# Designing a minibinder against a TraR/DksA family regulator

The target was a TraR/DksA family transcriptional regulator from Actinomycetota, possibly a single domain of the full protein. Its site combined a helical surface, rich in charged side chains, with a loop and short helices nearer the C-terminus. The binder was a helical protein of 94 residues. All structures and binding effects described here were computed, not measured.

Target sequence: MDQERAKELIARERDLVEKEIAATERDGPEEGDERKEPGDQDSEALYQDEFDAGRAENLKDRLAAVERAEERIAAGTYGLSIRSGDPIPDGRLEVNPTAELTVEEAEPGGSAG

Starting binder sequence: SPLEEEVKKILKEIKEIFKKIASSNNPLIERLLKYIYENPSDEIAKWVARDLKSEVSSYYKYFGKSKYEKKFKELLSLIDRLSKVLKKVIKENQ

Folding the sequences together gives this model.
């Protein structure tokens, strides 16, 4: 893959991940909470808060994957499997730019990235 | 084709289940689903389905003991079925 295209894809991915991290750190709706549902605890809202905490951990993993991809660009190894050095298809990198392994290397139970 | 219709049906099921779990969008998952929907006969689609499984599995790591455990197992099962159907679609077009 062209190095300038790789930089472009990873820069977009970083921006997306950083924006999502910032969104999880801020913006509670303040307007419209004046009238609460009387006496009904919302179990779904509780589970959504737990999901949001797990989303924050997932976003940290995504940011780490972005950082590893930036290192590969700087080293001139972007688009090569970190395990074998075999090429990762450009079409897959267009959709998932932080991919680190071939399909066979990423076989079940393992996720590297 | 009937196989491509099955792909689209599985993708809709995956999207519906994920919406019931997630309070916000996952842009990576949405991007992966969109690619497969638009390109089911492309050899890249089977790679993208494996990436989809990997990303959903990373969520399962954080939610495996939550009320969502059954939904995540259902998602992973649907993605496995998707991968099998995509192999057939790709063979049919080769």
């Amino acid at each position: 893959m062209d190095q300038e295209r790789a930089k472009e894809l990873i820069a977009r991915e970083r921006d997306l991940v950083e924006k999502e991290i910032a969104a999880t750190e801020r913006d509670g709706p303040e307007e419209g909470d004046e009238r609460k549902e009387p006496g009904d605890q919302d179990s779904e809202a509780l589970y959504q808060d737990e999901f949001d905490a797990g989303r924050a951990e997932n976003l940290k993993d995504r940011l780490a994957a972005v950082e590893r991809a930036e290192e590969r660009i700087a080293a001139g190894t972007y688009g090569l499997s970190i395990r074998s050095g075999d090429p990762i298809p450009d079409g897959r990198l267009e959709v998932n730019p932080t991919a680190e392994l071939t399909v066979e290397e990423a076989e079940p139970g393992g996720s590297a990235g | 084709s009937p196989l491509e219709e099955e792909v689209k049906k599985i993708l809709k099921e995956i999207k519906e289940i994920f919406k019931k779990i997630a309070s916000s969008n996952n842009p990576l998952i949405e991007r992966l689903l969109k690619y497969i929907y638009e390109n089911p006969s492309d050899e890249i689609a089977k790679w993208v389905a494996r990436d989809l499984k990997s990303e959903v599995s990373s969520y399962y790591k954080y939610f495996g003991k939550s009320k969502y455990e059954k939904k995540f197992k259902e998602l992973l099962s649907l993605i496995d079925r998707l991968s099998k159907v995509l192999k057939k679609v790709i063979k049919e077009n080769q």

In the starting model, the binder's second helix lay against target Glu13, Glu20, Arg62, Val95 and Asn96. Its long third helix ran from the region around target Gly91, Arg92 and Val103 to the stretch around target Phe51 and Asn58. Each design mutated the working design, the best binder so far, and was compared with it.

## L28E + K67N

L28E + K67N was predicted to destabilize the complex severely. Binder Leu28, in the second helix, had packed against target Arg62 and Asn96, while Lys67, in a loop, had rested on target Tyr47. The mutant could not be placed reliably, so its contacts were unknown. A charge replacing leucine may have been costly, but the two mutations could not be separated. The starting binder remained the working design.

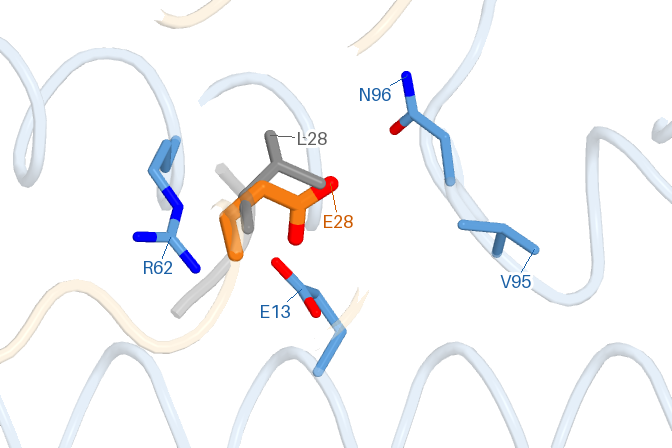
L28E near target Glu13, Arg62, Val95 and Asn96, with the old side chain in gray, the new one in orange and target residues in blue. Each close-up shows one of several predicted models, with close polar atoms joined by dashes; the description keeps to bonds found in a majority of the models.

## V48L

On its own, V48L was predicted to stabilize the complex. Valine at this position in the binder's third helix had touched only target Val95. Leucine kept that contact and also reached target Arg92, probably because its extra length filled more space against the arginine's hydrocarbon stem. V48L entered the working design.

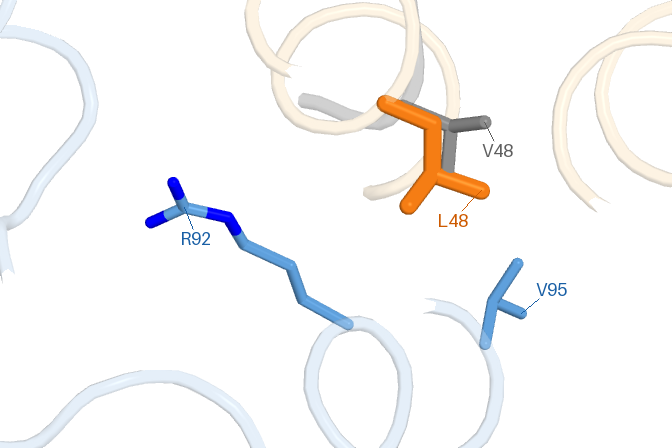
V48L with target Arg92 and Val95.

## L48I + F63Y

The prediction for L48I + F63Y was a less stable complex. Binder Ile48 still contacted target Arg92 and Val95, although its branch close to the backbone gave it a different shape. Further along the helix, binder Tyr63 kept the phenylalanine's packing on target Phe51 and Gly54, added target Glu50, and hydrogen bonded to the backbone of target Phe51 and Arg55. Binder Leu28 lost target Asn96, but the contacts gave no clear reason for the decline. Neither mutation was kept.

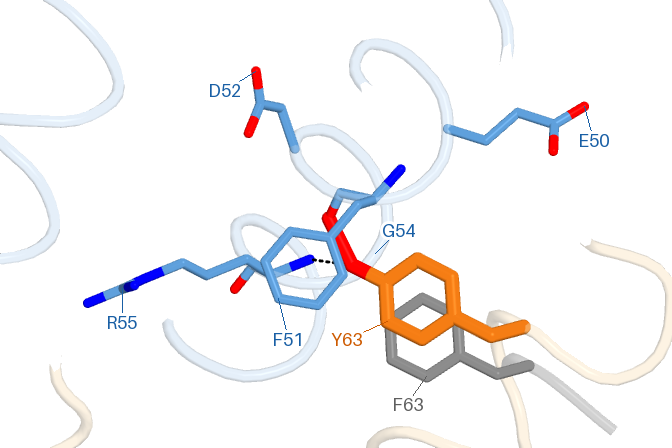
F63Y with target Glu50, Phe51, Gly54 and Arg55.

## S23V + I44H

S23V + I44H brought a large predicted destabilization. Binder Ser23, in the loop after the first helix, had packed on target Phe51, which valine only grazed. In the third helix, binder Ile44 had covered target Gly91 and Arg92, whereas histidine met Gly91 alone. Binder Asn26 and Tyr59 also lost their contacts with target Arg55. A polar ring may have fitted poorly where isoleucine had been, though either mutation could have contributed. Both were discarded.

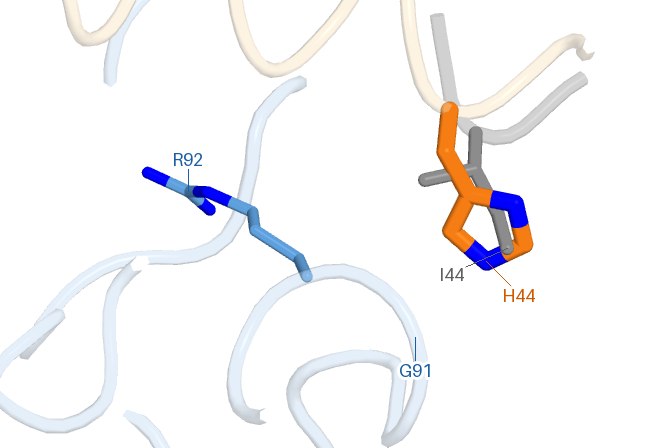
I44H with target Gly91 and Arg92.

## I21R + E55L

Together, I21R + E55L were predicted to destabilize the complex. Arg21, in the binder's first helix, packed on target Phe51 as isoleucine had, but neighboring Ala22 lost that contact. In the third helix, binder Leu55 could not replace the glutamate's hydrogen bond to target Asn58 and hardly reached Asn58 or Arg62. Putting a charge beside an aromatic ring and a hydrocarbon beside polar groups plausibly worsened the match. The working design was unchanged.

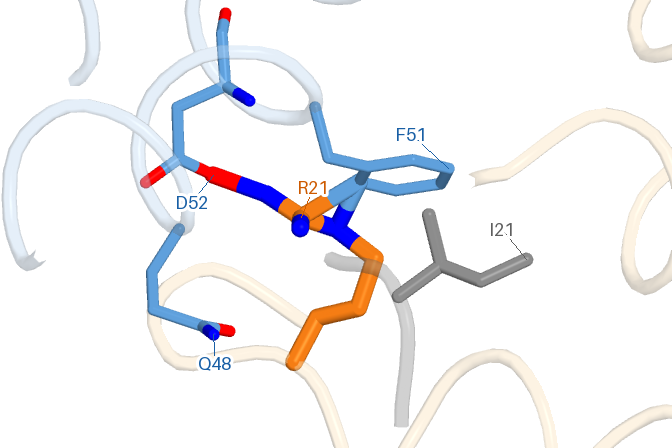
I21R near target Gln48, Phe51 and Asp52, with the old binder superimposed on the new pose.

## Y35F + R50V

With Y35F + R50V, the complex was predicted to become more stable. Phe35, in the binder's second helix, continued to pack on target Val95 without the tyrosine hydroxyl. Val50, in the third helix, retained packing on target Val103 and Glu107 but gave up the arginine's salt bridge to Glu107. That ion pair was dispensable in this combination, perhaps because a compact nonpolar group suited the surface. Elsewhere, binder Ser24 gained a hydrogen bond to target Arg55 as Asn26 and Tyr59 lost contact with it, and binder Pro27 reached target Leu16. Both mutations were carried forward.

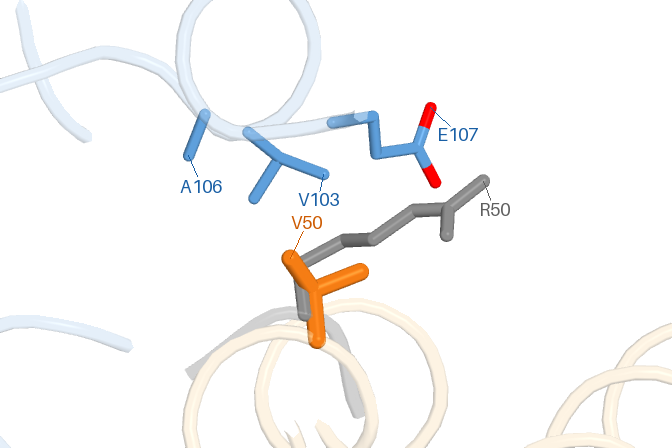
R50V with target Val103, Ala106 and Glu107.

## I44D + Y62A

I44D + Y62A was predicted to destabilize the complex strongly. Binder Asp44 still lay on target Gly91, but placed a charge where a hydrophobic group had been. Late in the third helix, binder Tyr62 had packed on target Gly54 and Glu57 and hydrogen bonded to target Asp61. Alanine left only a faint contact with Gly54. Either the charge or the vacated space could have explained the result, and the pair was dropped.

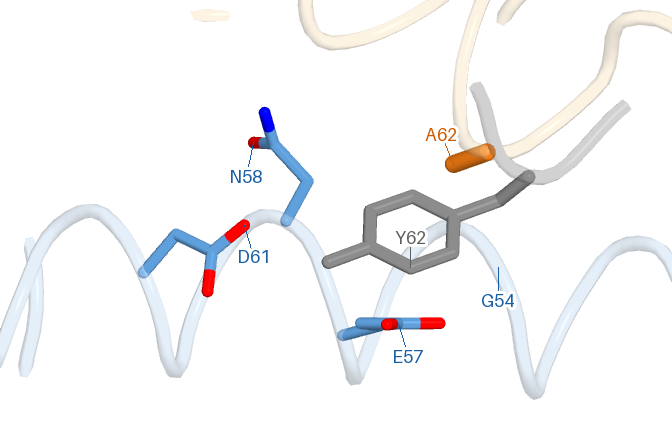
Y62A with target Gly54, Glu57, Asn58 and Asp61.

## S24Y + F63K

S24Y + F63K left predicted stability about the same. Binder loop residue 24 traded its hydrogen bond to target Arg55 for packing against it. Binder Lys63 made no persistent contact, abandoning the phenylalanine's place on target Glu50, Phe51 and Gly54, while binder Lys61 gained a salt bridge to target Asp61. The gains may have offset the loss, or the ring at 63 may have mattered less than its contacts implied. Neither mutation was adopted.

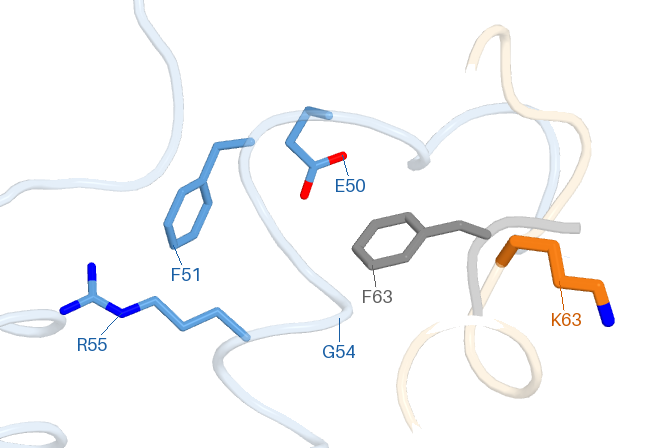
F63K with target Glu50, Phe51, Gly54 and Arg55.

## F35L + I44T

A sharp drop in predicted stability followed F35L + I44T. Binder Leu35 still met target Val95, but the smaller, more polar Thr44 had no lasting contact with the target. Binder Trp47 gained target Gly91 and lost Val103, and binder Leu48 lost target Arg92. Shrinking both side chains seemed to have rearranged this hydrophobic cluster, and the working design stood.

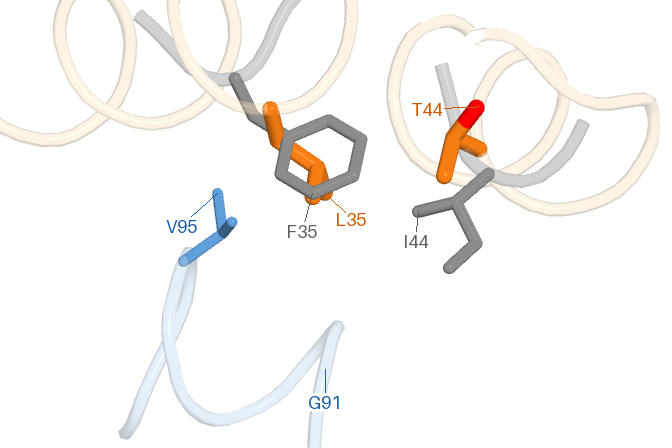
F35L + I44T near target Gly91 and Val95, with the old binder superimposed on the new pose.

## I44S

I44S alone was predicted to destabilize the complex. The binder's serine only brushed target Gly91 and Arg92, and a new hydrogen bond from binder Ser23 to target Asp52 did not compensate. Glycine has no side chain, so covering it probably required nonpolar bulk from the binder. This agreed with the declines in designs carrying histidine, aspartate or threonine here, although each of those had a second mutation. Ile44 was retained.

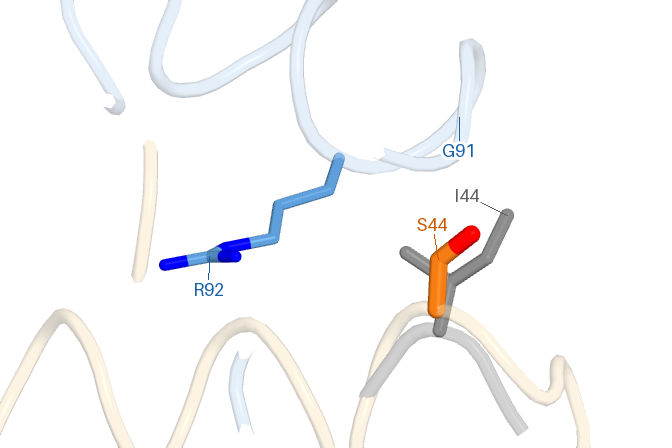
I44S with target Gly91 and Arg92.

## F35Y + F63Y

Predicted stability was essentially unchanged by F35Y + F63Y. Binder Tyr35 packed on target Val95, and binder Tyr63 again hydrogen bonded to the backbone of target Phe51 and Arg55. Both positions appeared to accept either ring. Unless opposing effects canceled, this pointed to L48I in the earlier decline with F63Y, and to R50V in the earlier gain with Y35F, though neither was tested alone. The working design kept both phenylalanines.

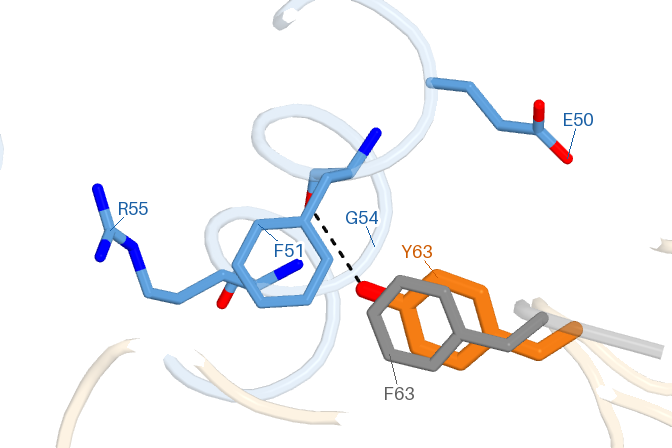
F63Y with target Glu50, Phe51, Gly54 and Arg55.

## S23N

S23N had no appreciable predicted effect on the complex. By this stage binder Ser23 made no consistent target contact, and asparagine merely skimmed target Gln48. Binder Ser24 lost its hydrogen bond to target Arg55, while binder Lys61 paired with target Asp61. Exchanging small polar residues at the interface edge seemed to matter little, and serine stayed.

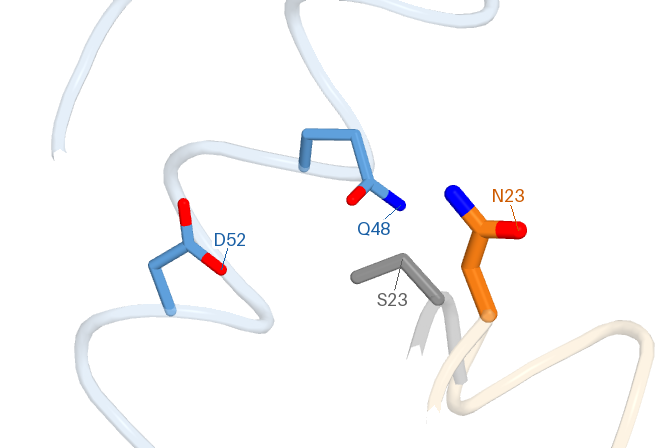
S23N with target Gln48 and Asp52.

## L28M

The single mutation L28M was predicted to make the complex less stable. Methionine packed on target Asn96 just as leucine had, although adjacent binder Pro27 lost target Leu16. The contacts explained little else. The branched, less flexible leucine may have seated the start of the second helix better, and it was kept.

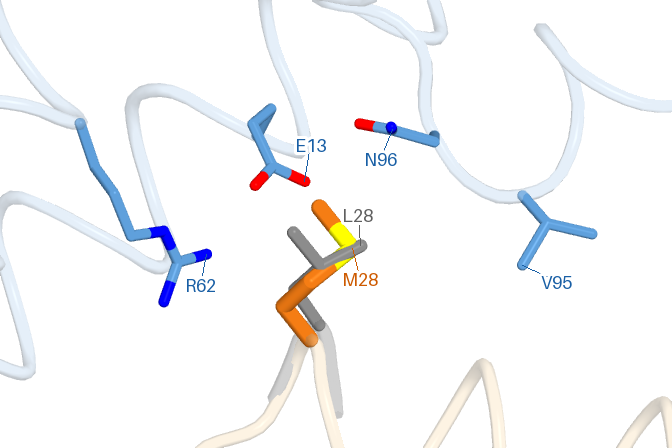
L28M with target Glu13, Arg62, Val95 and Asn96.

## S23I + R31T

For S23I + R31T, the predicted destabilization was large. Binder residue 23 made no stable target contact before or after. Arg31, in the binder's second helix, had formed a salt bridge with target Glu13 and a hydrogen bond to the backbone of target Val95, despite lying near the positive target Arg62. Threonine made neither bond and scarcely reached Val95, making R31T the likelier cause. Binder Ser24 also lost its bond to target Arg55. Both mutations were set aside.

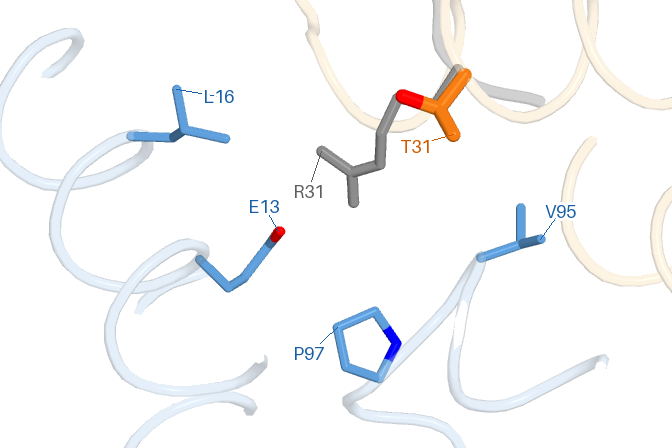
R31T with target Glu13, Leu16, Val95 and Pro97.

## R31L

R31L by itself was predicted to destabilize the complex greatly. The binder's leucine made only marginal contact with target Val95, the salt bridge and backbone hydrogen bond were gone, and binder Glu55 lost its bond to target Asn58. This design isolated position 31. Arginine's length and charged, hydrogen-donating tip apparently linked two parts of the target, a benefit that outweighed any repulsion from target Arg62. Arg31 remained.

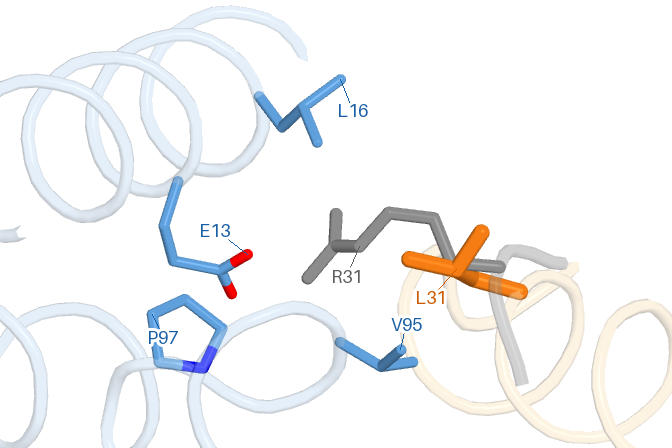
R31L with target Glu13, Leu16, Val95 and Pro97.

## R31D + V50I

The complex was predicted to be far less stable with R31D + V50I. Binder Asp31 lost both of the arginine's bonds and carried the same charge as target Glu13. Binder Ile50 packed on target Val103 and Glu107 as valine had. Given the R31L result, losing arginine could account for the decline, leaving the effect of V50I unknown. Neither was carried forward.

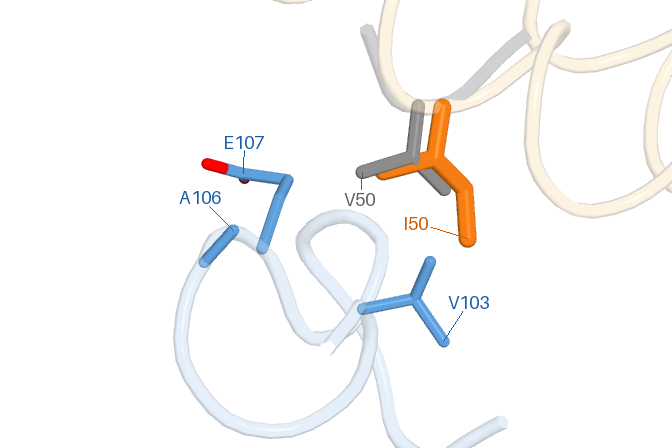
V50I with target Val103, Ala106 and Glu107.

## P27S + Y62N

P27S + Y62N was predicted to stabilize the complex. At the start of the binder's second helix, Pro27 had packed on target Leu16 and Glu20. Serine kept the Leu16 contact, hydrogen bonded to target Glu20 and Arg62, and made a further bond to Glu20 through its backbone. Unlike proline, serine offers both a hydroxyl and a backbone NH. Binder Asn62 still packed on target Gly54 and Glu57 but lost the tyrosine's bond to target Asp61. The new bonds at 27 were a plausible source of the gain, though neither mutation was tested alone. Both joined the working design.

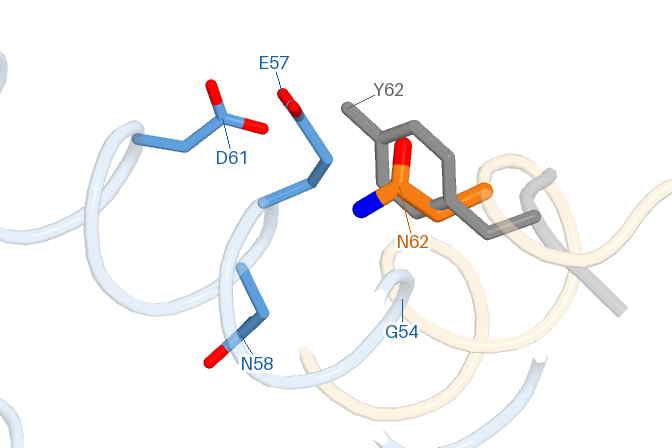
Y62N with target Gly54, Glu57, Asn58 and Asp61.

## N25K + D51S

N25K + D51S caused a major predicted destabilization. In the binder's loop, Asn25 had only lightly touched target Glu20 and Arg55, and Lys25 made a backbone hydrogen bond to Arg55. In the third helix, binder Ser51 kept the aspartate's hydrogen bond to target Asn96 but lost its packing there and its salt bridge to target Arg92. The missing ion pair was the more obvious explanation, although a lysine near target arginines may also have been unfavorable. The pair was not kept.

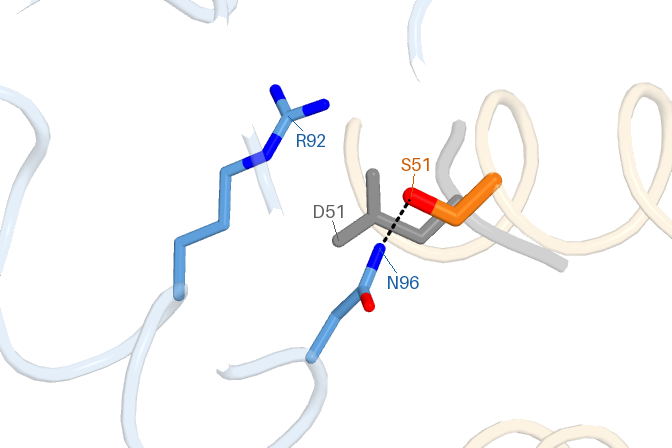
D51S with target Arg92 and Asn96.

## The resulting binder

The best design carried P27S + Y35F + V48L + R50V + Y62N. Its complex was predicted to be far more stable than the starting one, and its interface was modelled with confidence.

Final binder sequence: SPLEEEVKKILKEIKEIFKKIASSNNSLIERLLKFIYENPSDEIAKWLAVDLKSEVSSYYKNFGKSKYEKKFKELLSLIDRLSKVLKKVIKENQ

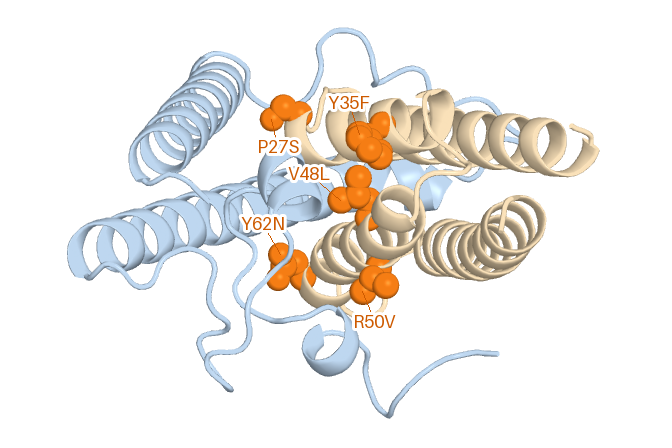
The whole final complex, with the target in pale blue, the binder in pale orange and side chains that differ from the start as orange spheres.

## What the predictions favored

The clearest preference was for binder Arg31, which joined target Glu13 to the backbone of target Val95. Every design with a shorter neutral or acidic residue there fared much worse. Binder Asp51, paired with target Arg92 and Asn96, also appeared worth preserving, though it was never changed alone.

Around these polar anchors, the predictions favored well-fitted hydrophobic side chains on the binder: Ile44 over target Gly91, Leu48 against target Arg92 and Val95, and Leu28 on target Asn96. The best design also had an aromatic ring at 35 on target Val95, a compact Val50 on target Val103, and Trp47, which was never varied. Small or polar residues at 44, valine at 48 and methionine at 28 were disfavored.

Beside target Glu20 and Arg62, a small hydrogen-bonding residue at binder position 27 was favored, in combination with Asn62. Binder positions 24 and 63 seemed more tolerant, and 23 accepted asparagine. Extra polar contacts were no guarantee of better predicted binding: the bonds from binder Tyr63 brought no evident gain, and the complex was modelled as more stable in a design that gave up the salt bridge from binder Arg50.